Designing a minibinder against a Dictyosteliaceae 4'-phosphopantetheinyl transferase domain-containing protein

The target is a 4'-phosphopantetheinyl transferase domain-containing protein from Dictyosteliaceae.

Target sequence: MNKIFGIGNDIVKISRLESSFKRHGDKFLKRAFNEVEISIFKSLNPTASITESIDDNDNSELNNNNNNNNNNNNNNNNRGFEYLAGRWAAKESIYKAIGNQDRSKLNFQNIQILNESNGRPYVNLLETTESYFKELGINKIHLAISHDTDYAISNVILESNESTKN

Starting binder sequence: MLKLLFETDDADDAEFLGNMFKRLAIFAKKKKEKGGSIEDIAAYLKLIAEQALIQLPGYTVDVTVDGDTITFKVTK

Folding the sequences together gives this model.
Amino acid sequence: MNKIFGIGNDIVKISRLESSFKRHGDKFLKRAFNEVEISIFKSLNPTASITESIDDNDNSELNNNNNNNNNNNNNNNNRGFEYLAGRWAAKESIYKAIGNQDRSKLNFQNIQILNESNGRPYVNLLETTESYFKELGINKIHLAISHDTDYAISNVILESNESTKN
Amino acid sequence: MLKLLFETDDADDAEFLGNMFKRLAIFAKKKKEKGGSIEDIAAYLKLIAEQALIQLPGYTVDVTVDGDTITFKVTK
Repeated sequence: MNKIFGIGNDIVKISRLESSFKRHGDKFLKRAFNEVEISIFKSLNPTASITESIDDNDNSELNNNNNNNNNNNNNNNNRGFEYLAGRWAAKESIYKAIGNQDRSKLNFQNIQILNESNGRPYVNLLETTESYFKELGINKIHLAISHDTDYAISNVILESNESTKN
Repeated sequence: MLKLLFETDDADDAEFLGNMFKRLAIFAKKKKEKGGSIEDIAAYLKLIAEQALIQLPGYTVDVTVDGDTITFKVTK
């Protein structure tokens, strides 16, 4: 009964996302992430200081100094940016899967990526983006997110009803 | 008013929970400034806490509203 409406994937370099956040702060986040996702990210990143990330220190020693590094905690502080990169890759994968040329009908902020209690990611569509997917006849969104080292990858399959016009 | 109730001997867990609670308080303040009801605010905070705690295995959160107080009870 259902058919594949589209397939998309994307790969995101986590350190590039971190650099963008350090330069632009909350403005960067608000362009692509909803307020709930942003709050979760900030909860996961205990050493992220927007003030220090915005601080324009051109001293080479100070740039590499422990502004965001604690000797005991630096390995545990990447969870936030892994989370963010996975969401970015997921939103890009969905965008590719639907082939949307009109960005006003697909807003990344309204593509909310959450986790079930077992850790499995899923998509929660909000507001006008939810309405748009219903108009297209998309009734299932399958999502997978993986990350390794400095990369996150997402894969998306969209399903639709057979009765929906193409 | 937000209250966080938890007990842990793990310093890393305590730091995580403290940071999470700070972010919940900031979010709640923003929603209150925009006229959100306490019930709506509590629903958002519950979602955020549950999502963040998926990254801290073994903990669960119970969120209750009593008057204008939202209480987070975090247990392992």

All structures here are computed models, and all binding outcomes are predictions rather than measurements.

The first candidate makes the replacement M20T in the binder's first helix, where methionine rests against target S43. It is predicted to bind far worse. Threonine hydrogen-bonds to S43, but the binder shifts and its N19 leaves target P46. The longer, nonpolar methionine probably seats the helix better.

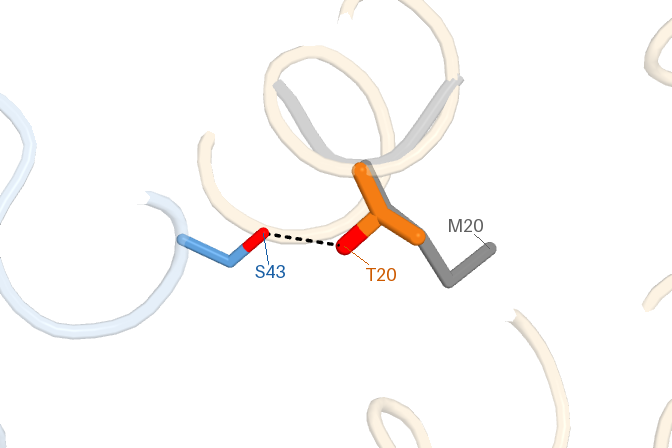
M20T beside target S43, with the old side chain in gray, the new one in orange and target residues in blue. In every panel, a dashed line is a polar contact in that particular model; the text counts only contacts that most of the models share.

M20R exchanges the same methionine on target S43 for a long, charged side chain. Predicted affinity decreases sharply. Arginine only grazes the target, and binder F16 loses target L44. Length alone seems insufficient, and both results suggest a preference for a nonpolar residue.

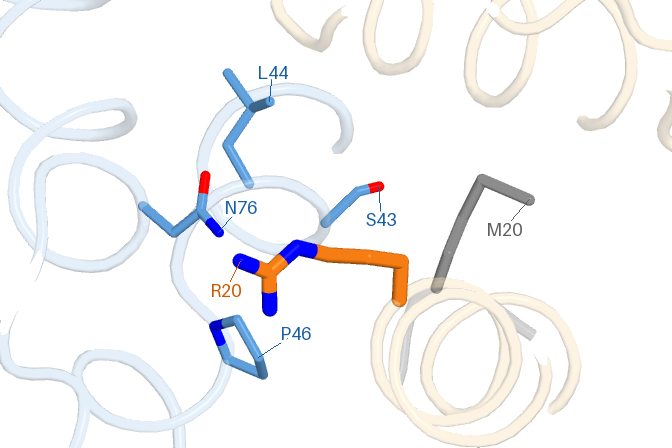
M20R with target S43, L44, P46 and N76.

F16D+R23H+I48R alters both binder helices. F16 lies against target L44, R23 against target K42 and S43, and I48 against target S39 and I40. The combination is predicted to impair binding severely, and no reliable binding geometry emerges. Charging two hydrophobic contact positions is a plausible cause, though the effects cannot be separated.

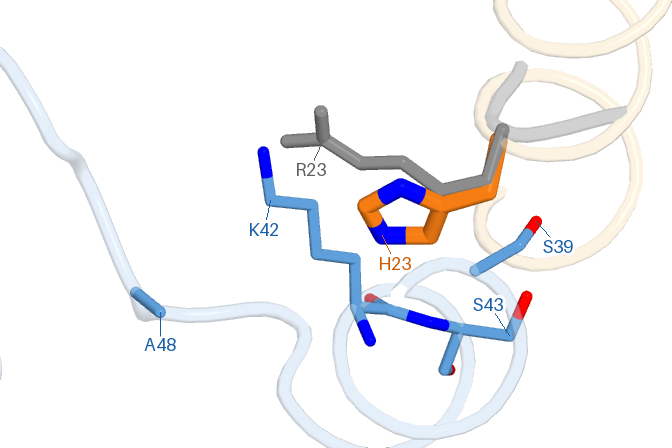
R23H overlaid on the earlier complex, with target S39, K42, S43 and A48.

In E15H+R23D+Y44F, the original binder residues respectively brush target N73, lie against target K42 and S43, and cover target V36. This candidate is predicted to bind much worse. Aspartate might be expected to suit the positive K42, but the binder cannot be placed with confidence, so no contacts explain the result.

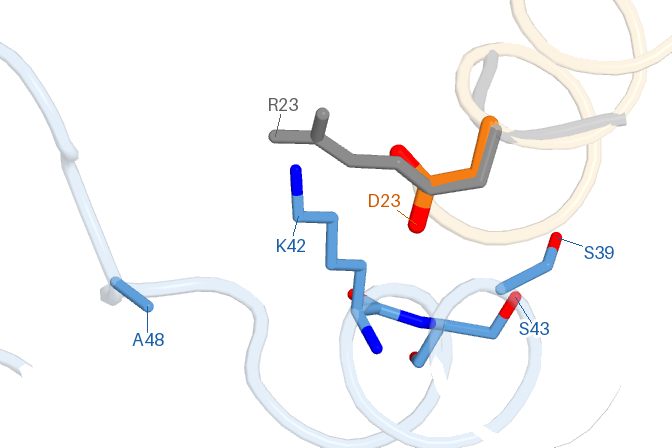
R23D overlaid on the earlier complex, with target S39, K42, S43 and A48.

R23W, again made on the starting design, replaces the arginine lying against target S43 and the similarly charged K42. Predicted affinity increases. Tryptophan keeps both contacts, hydrogen-bonds to the backbone of target K42 and N45, and reaches target T47, I50 and I54. Its broad, neutral ring likely adds packing while removing repulsion. This becomes the best design so far.

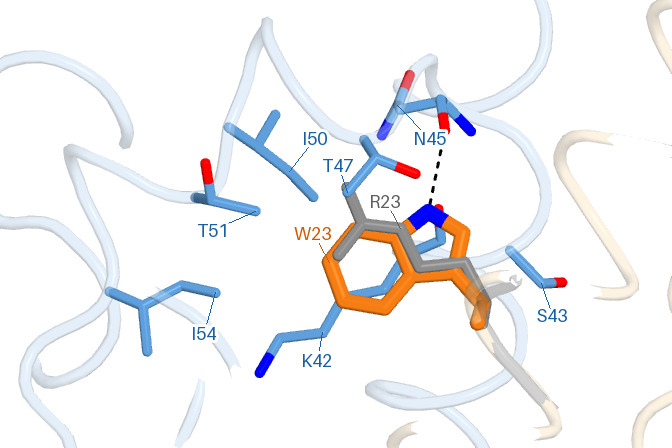
R23W among target K42, S43, N45, T47, I50 and I54.

With W23 carried forward, L56R changes a binder loop residue that skims target R79. Predicted affinity is about the same, and leucine stays. The arginine finds no lasting partner, suggesting that this position contributes little.

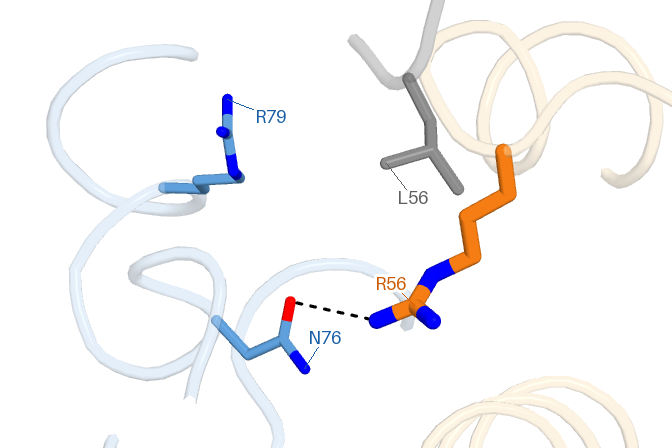
L56R near target N76 and R79.

M1S+Y44E+F72V changes two binder strand residues with no stable target contact, along with Y44 in the second helix, which hydrogen-bonds to target S39 and the E35 backbone. Predicted binding is essentially unchanged, and the candidate is set aside. Glutamate merely brushes target V36, but the binder shifts, bringing its M20 against target S43 and its F27 against target E35, which may compensate.

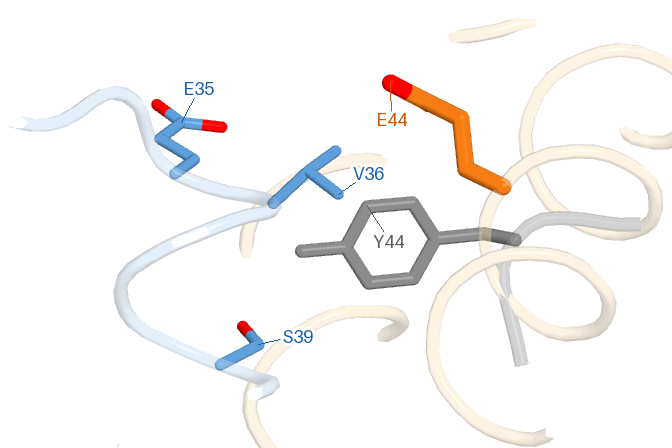
Y44E with target E35, V36 and S39.

K29L replaces a lysine in the binder's first helix that has no regular target partner. The candidate is predicted to bind worse. Leucine finds no partner either, while binder W23 loses target I50. The effect is presumably indirect.

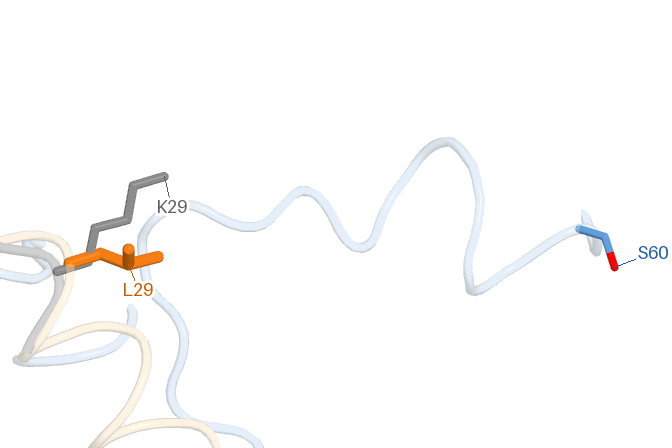
K29L with target S60.

I54L+L56R+K76R involves binder I54, which rests on target N115, binder L56, which skims target R79, and the binder's last residue, which has no stable contact. Predicted affinity decreases. Binder L54 adds target S117, but R56 sits near the positive R79, and binder F16, W23 and F27 each lose a contact. Repulsion or the altered branching at position 54 may unsettle the fit.

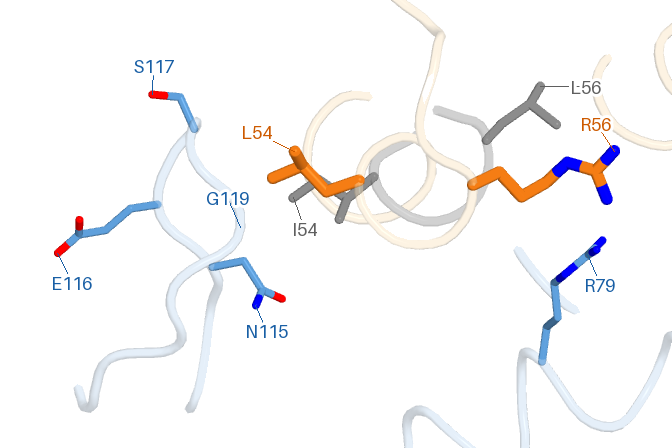
I54L+L56R with target R79, N115 and S117.

M1S+I54L+K76R pairs the same change against target N115 with replacements at the binder's two ends, neither of which steadily touches the target. It is predicted to impair binding greatly. Leucine again meets target N115 and S117, and the contacts do not explain the loss. Both I54L candidates also carry K76R, so neither replacement can be blamed alone.

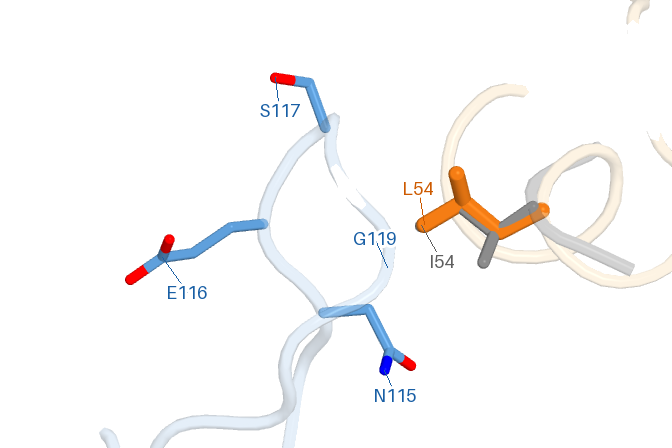
I54L beside target N115, E116, S117 and G119.

I26T alters a residue of the binder's first helix that lightly touches target T47. Predicted affinity decreases steeply. Threonine holds no contact, the binder moves, and its W23 parts from target I50. Isoleucine may support the tryptophan one turn away, or threonine may suit the helix less well.

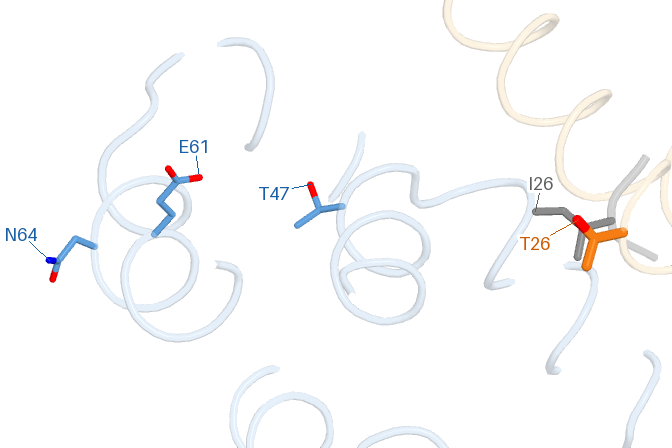
I26T with target T47, E61 and N64.

Next comes N19H+I48V+L56R. Binder N19 touches target P46 and hydrogen-bonds to target S43, N45 and T47; binder I48 covers target V36, S39 and I40; and binder L56 skims target R79. The candidate is predicted to bind better. Histidine hydrogen-bonds to the target K42 backbone and lies against S43 and P46, valine retains target S39 and I40, and arginine grazes target N76. Binder Y44 also settles against target V36 and S39, perhaps because the smaller valine leaves room. L56R made little difference alone, which points toward the other replacements without isolating either. All three join W23 in the best design so far.

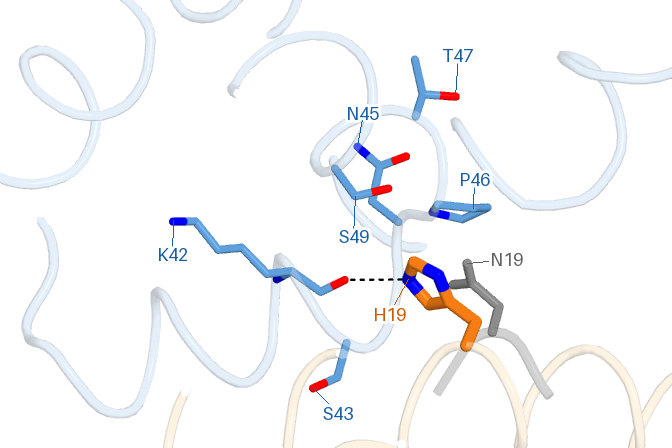
N19H among target K42, S43, N45, P46, T47 and S49.

M20E+Y44I+R56K changes binder M20 and R56, which lightly touch target S43 and N76 respectively, and binder Y44, now spanning target E35, V36 and S39. It is predicted to bind far worse and yields no dependable placement. A charge at position 20 would fit the earlier pattern, although losing the tyrosine may also matter.

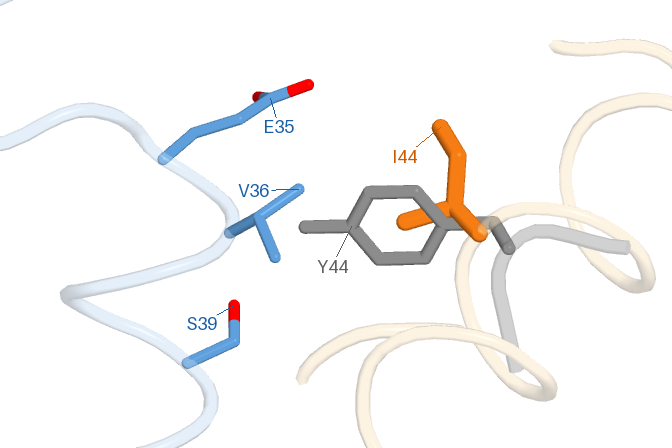
Y44I with target E35, V36 and S39.

I54T puts a smaller, polar residue where the binder's isoleucine lies against target N115 and S117. The replacement is predicted to impair binding. Threonine gains a hydrogen bond to N115 but no longer packs against S117, suggesting that the bond does not repay the lost nonpolar surface.

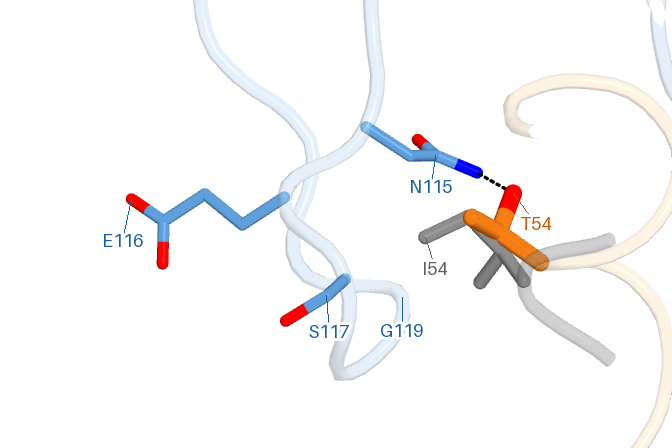
I54T beside target N115, E116, S117 and G119.

F16W+F27N+Y44K replaces three aromatic binder residues: F16 on target L44, F27 on target S39 and K42, and Y44 on target E35, V36 and S39. Predicted affinity decreases greatly. Tryptophan only grazes target S43 and L44, asparagine hydrogen-bonds to target S39, and lysine has no persistent partner. The combined loss of ring packing is the likely cause.

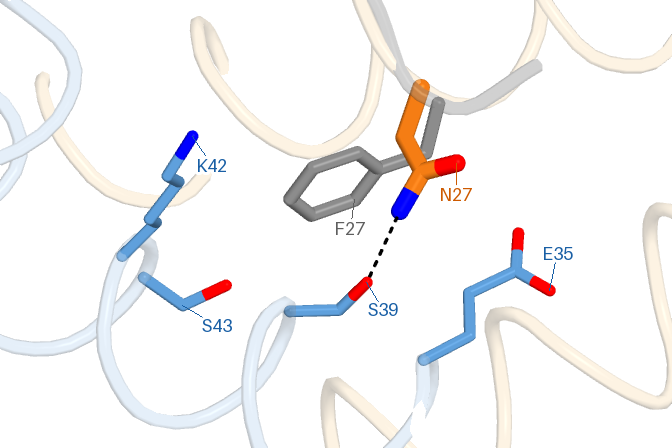
F27N with target E35, S39, K42 and S43.

W23E replaces the binder tryptophan that now lies against target K42 and S49 and hydrogen-bonds to the K42 backbone. This candidate is predicted to bind worse. Glutamate touches target K42 and S43 and hydrogen-bonds to S49, but loses the backbone bond and forms no salt bridge. The ring apparently suits this site better than an opposite charge does.

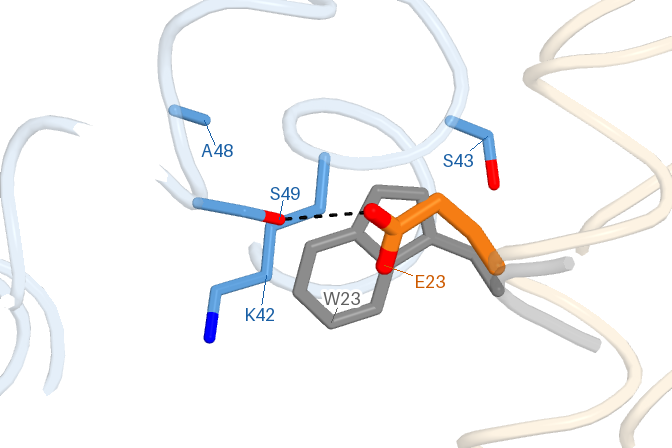
W23E with target K42, S43, A48 and S49.

The best design overall is therefore N19H+R23W+I48V+L56R. It is predicted to bind far better than the starting design, with a confidently modeled interface.

Final binder sequence: MLKLLFETDDADDAEFLGHMFKWLAIFAKKKKEKGGSIEDIAAYLKLVAEQALIQRPGYTVDVTVDGDTITFKVTK

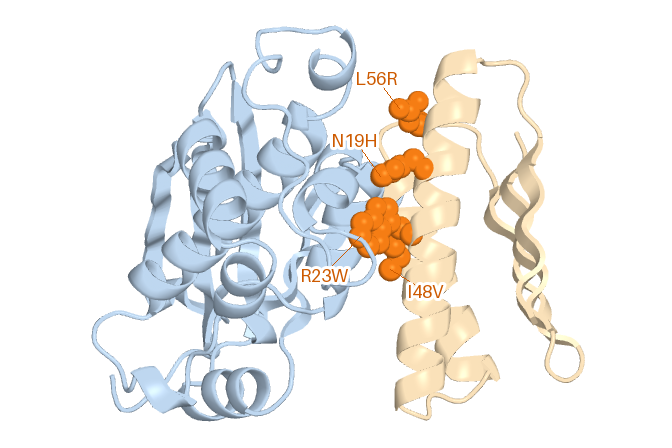
The final complex, with the target in pale blue, the binder in pale orange and the side chains that differ from the start as orange spheres.

For this target, the predictions favor a row of rings on the binder's first helix: F16 against target L44, F27 against target S39 and K42, and H19 and W23 hydrogen-bonding to the target K42 backbone. Of these, W23 has the clearest individual support. Binder K31 adds a salt bridge to target E35. On the second helix, the favored design has Y44 and L47 over target V36, a compact V48 on target S39 and I40, Q51 linking target I40, L114 and the N115 backbone, and isoleucine at position 54 against target N115 and S117. The tyrosine may be dispensable, since one combination loses it at no clear predicted cost.

The predictions also favor keeping binder M20, I26 and K29, however little they touch the target. They argue against polar replacements at binder positions 20, 26 and 54, a charge of either sign at 23, and changing several aromatic contacts at once. On this surface, trading existing packing for a new hydrogen bond repeatedly lowers predicted affinity.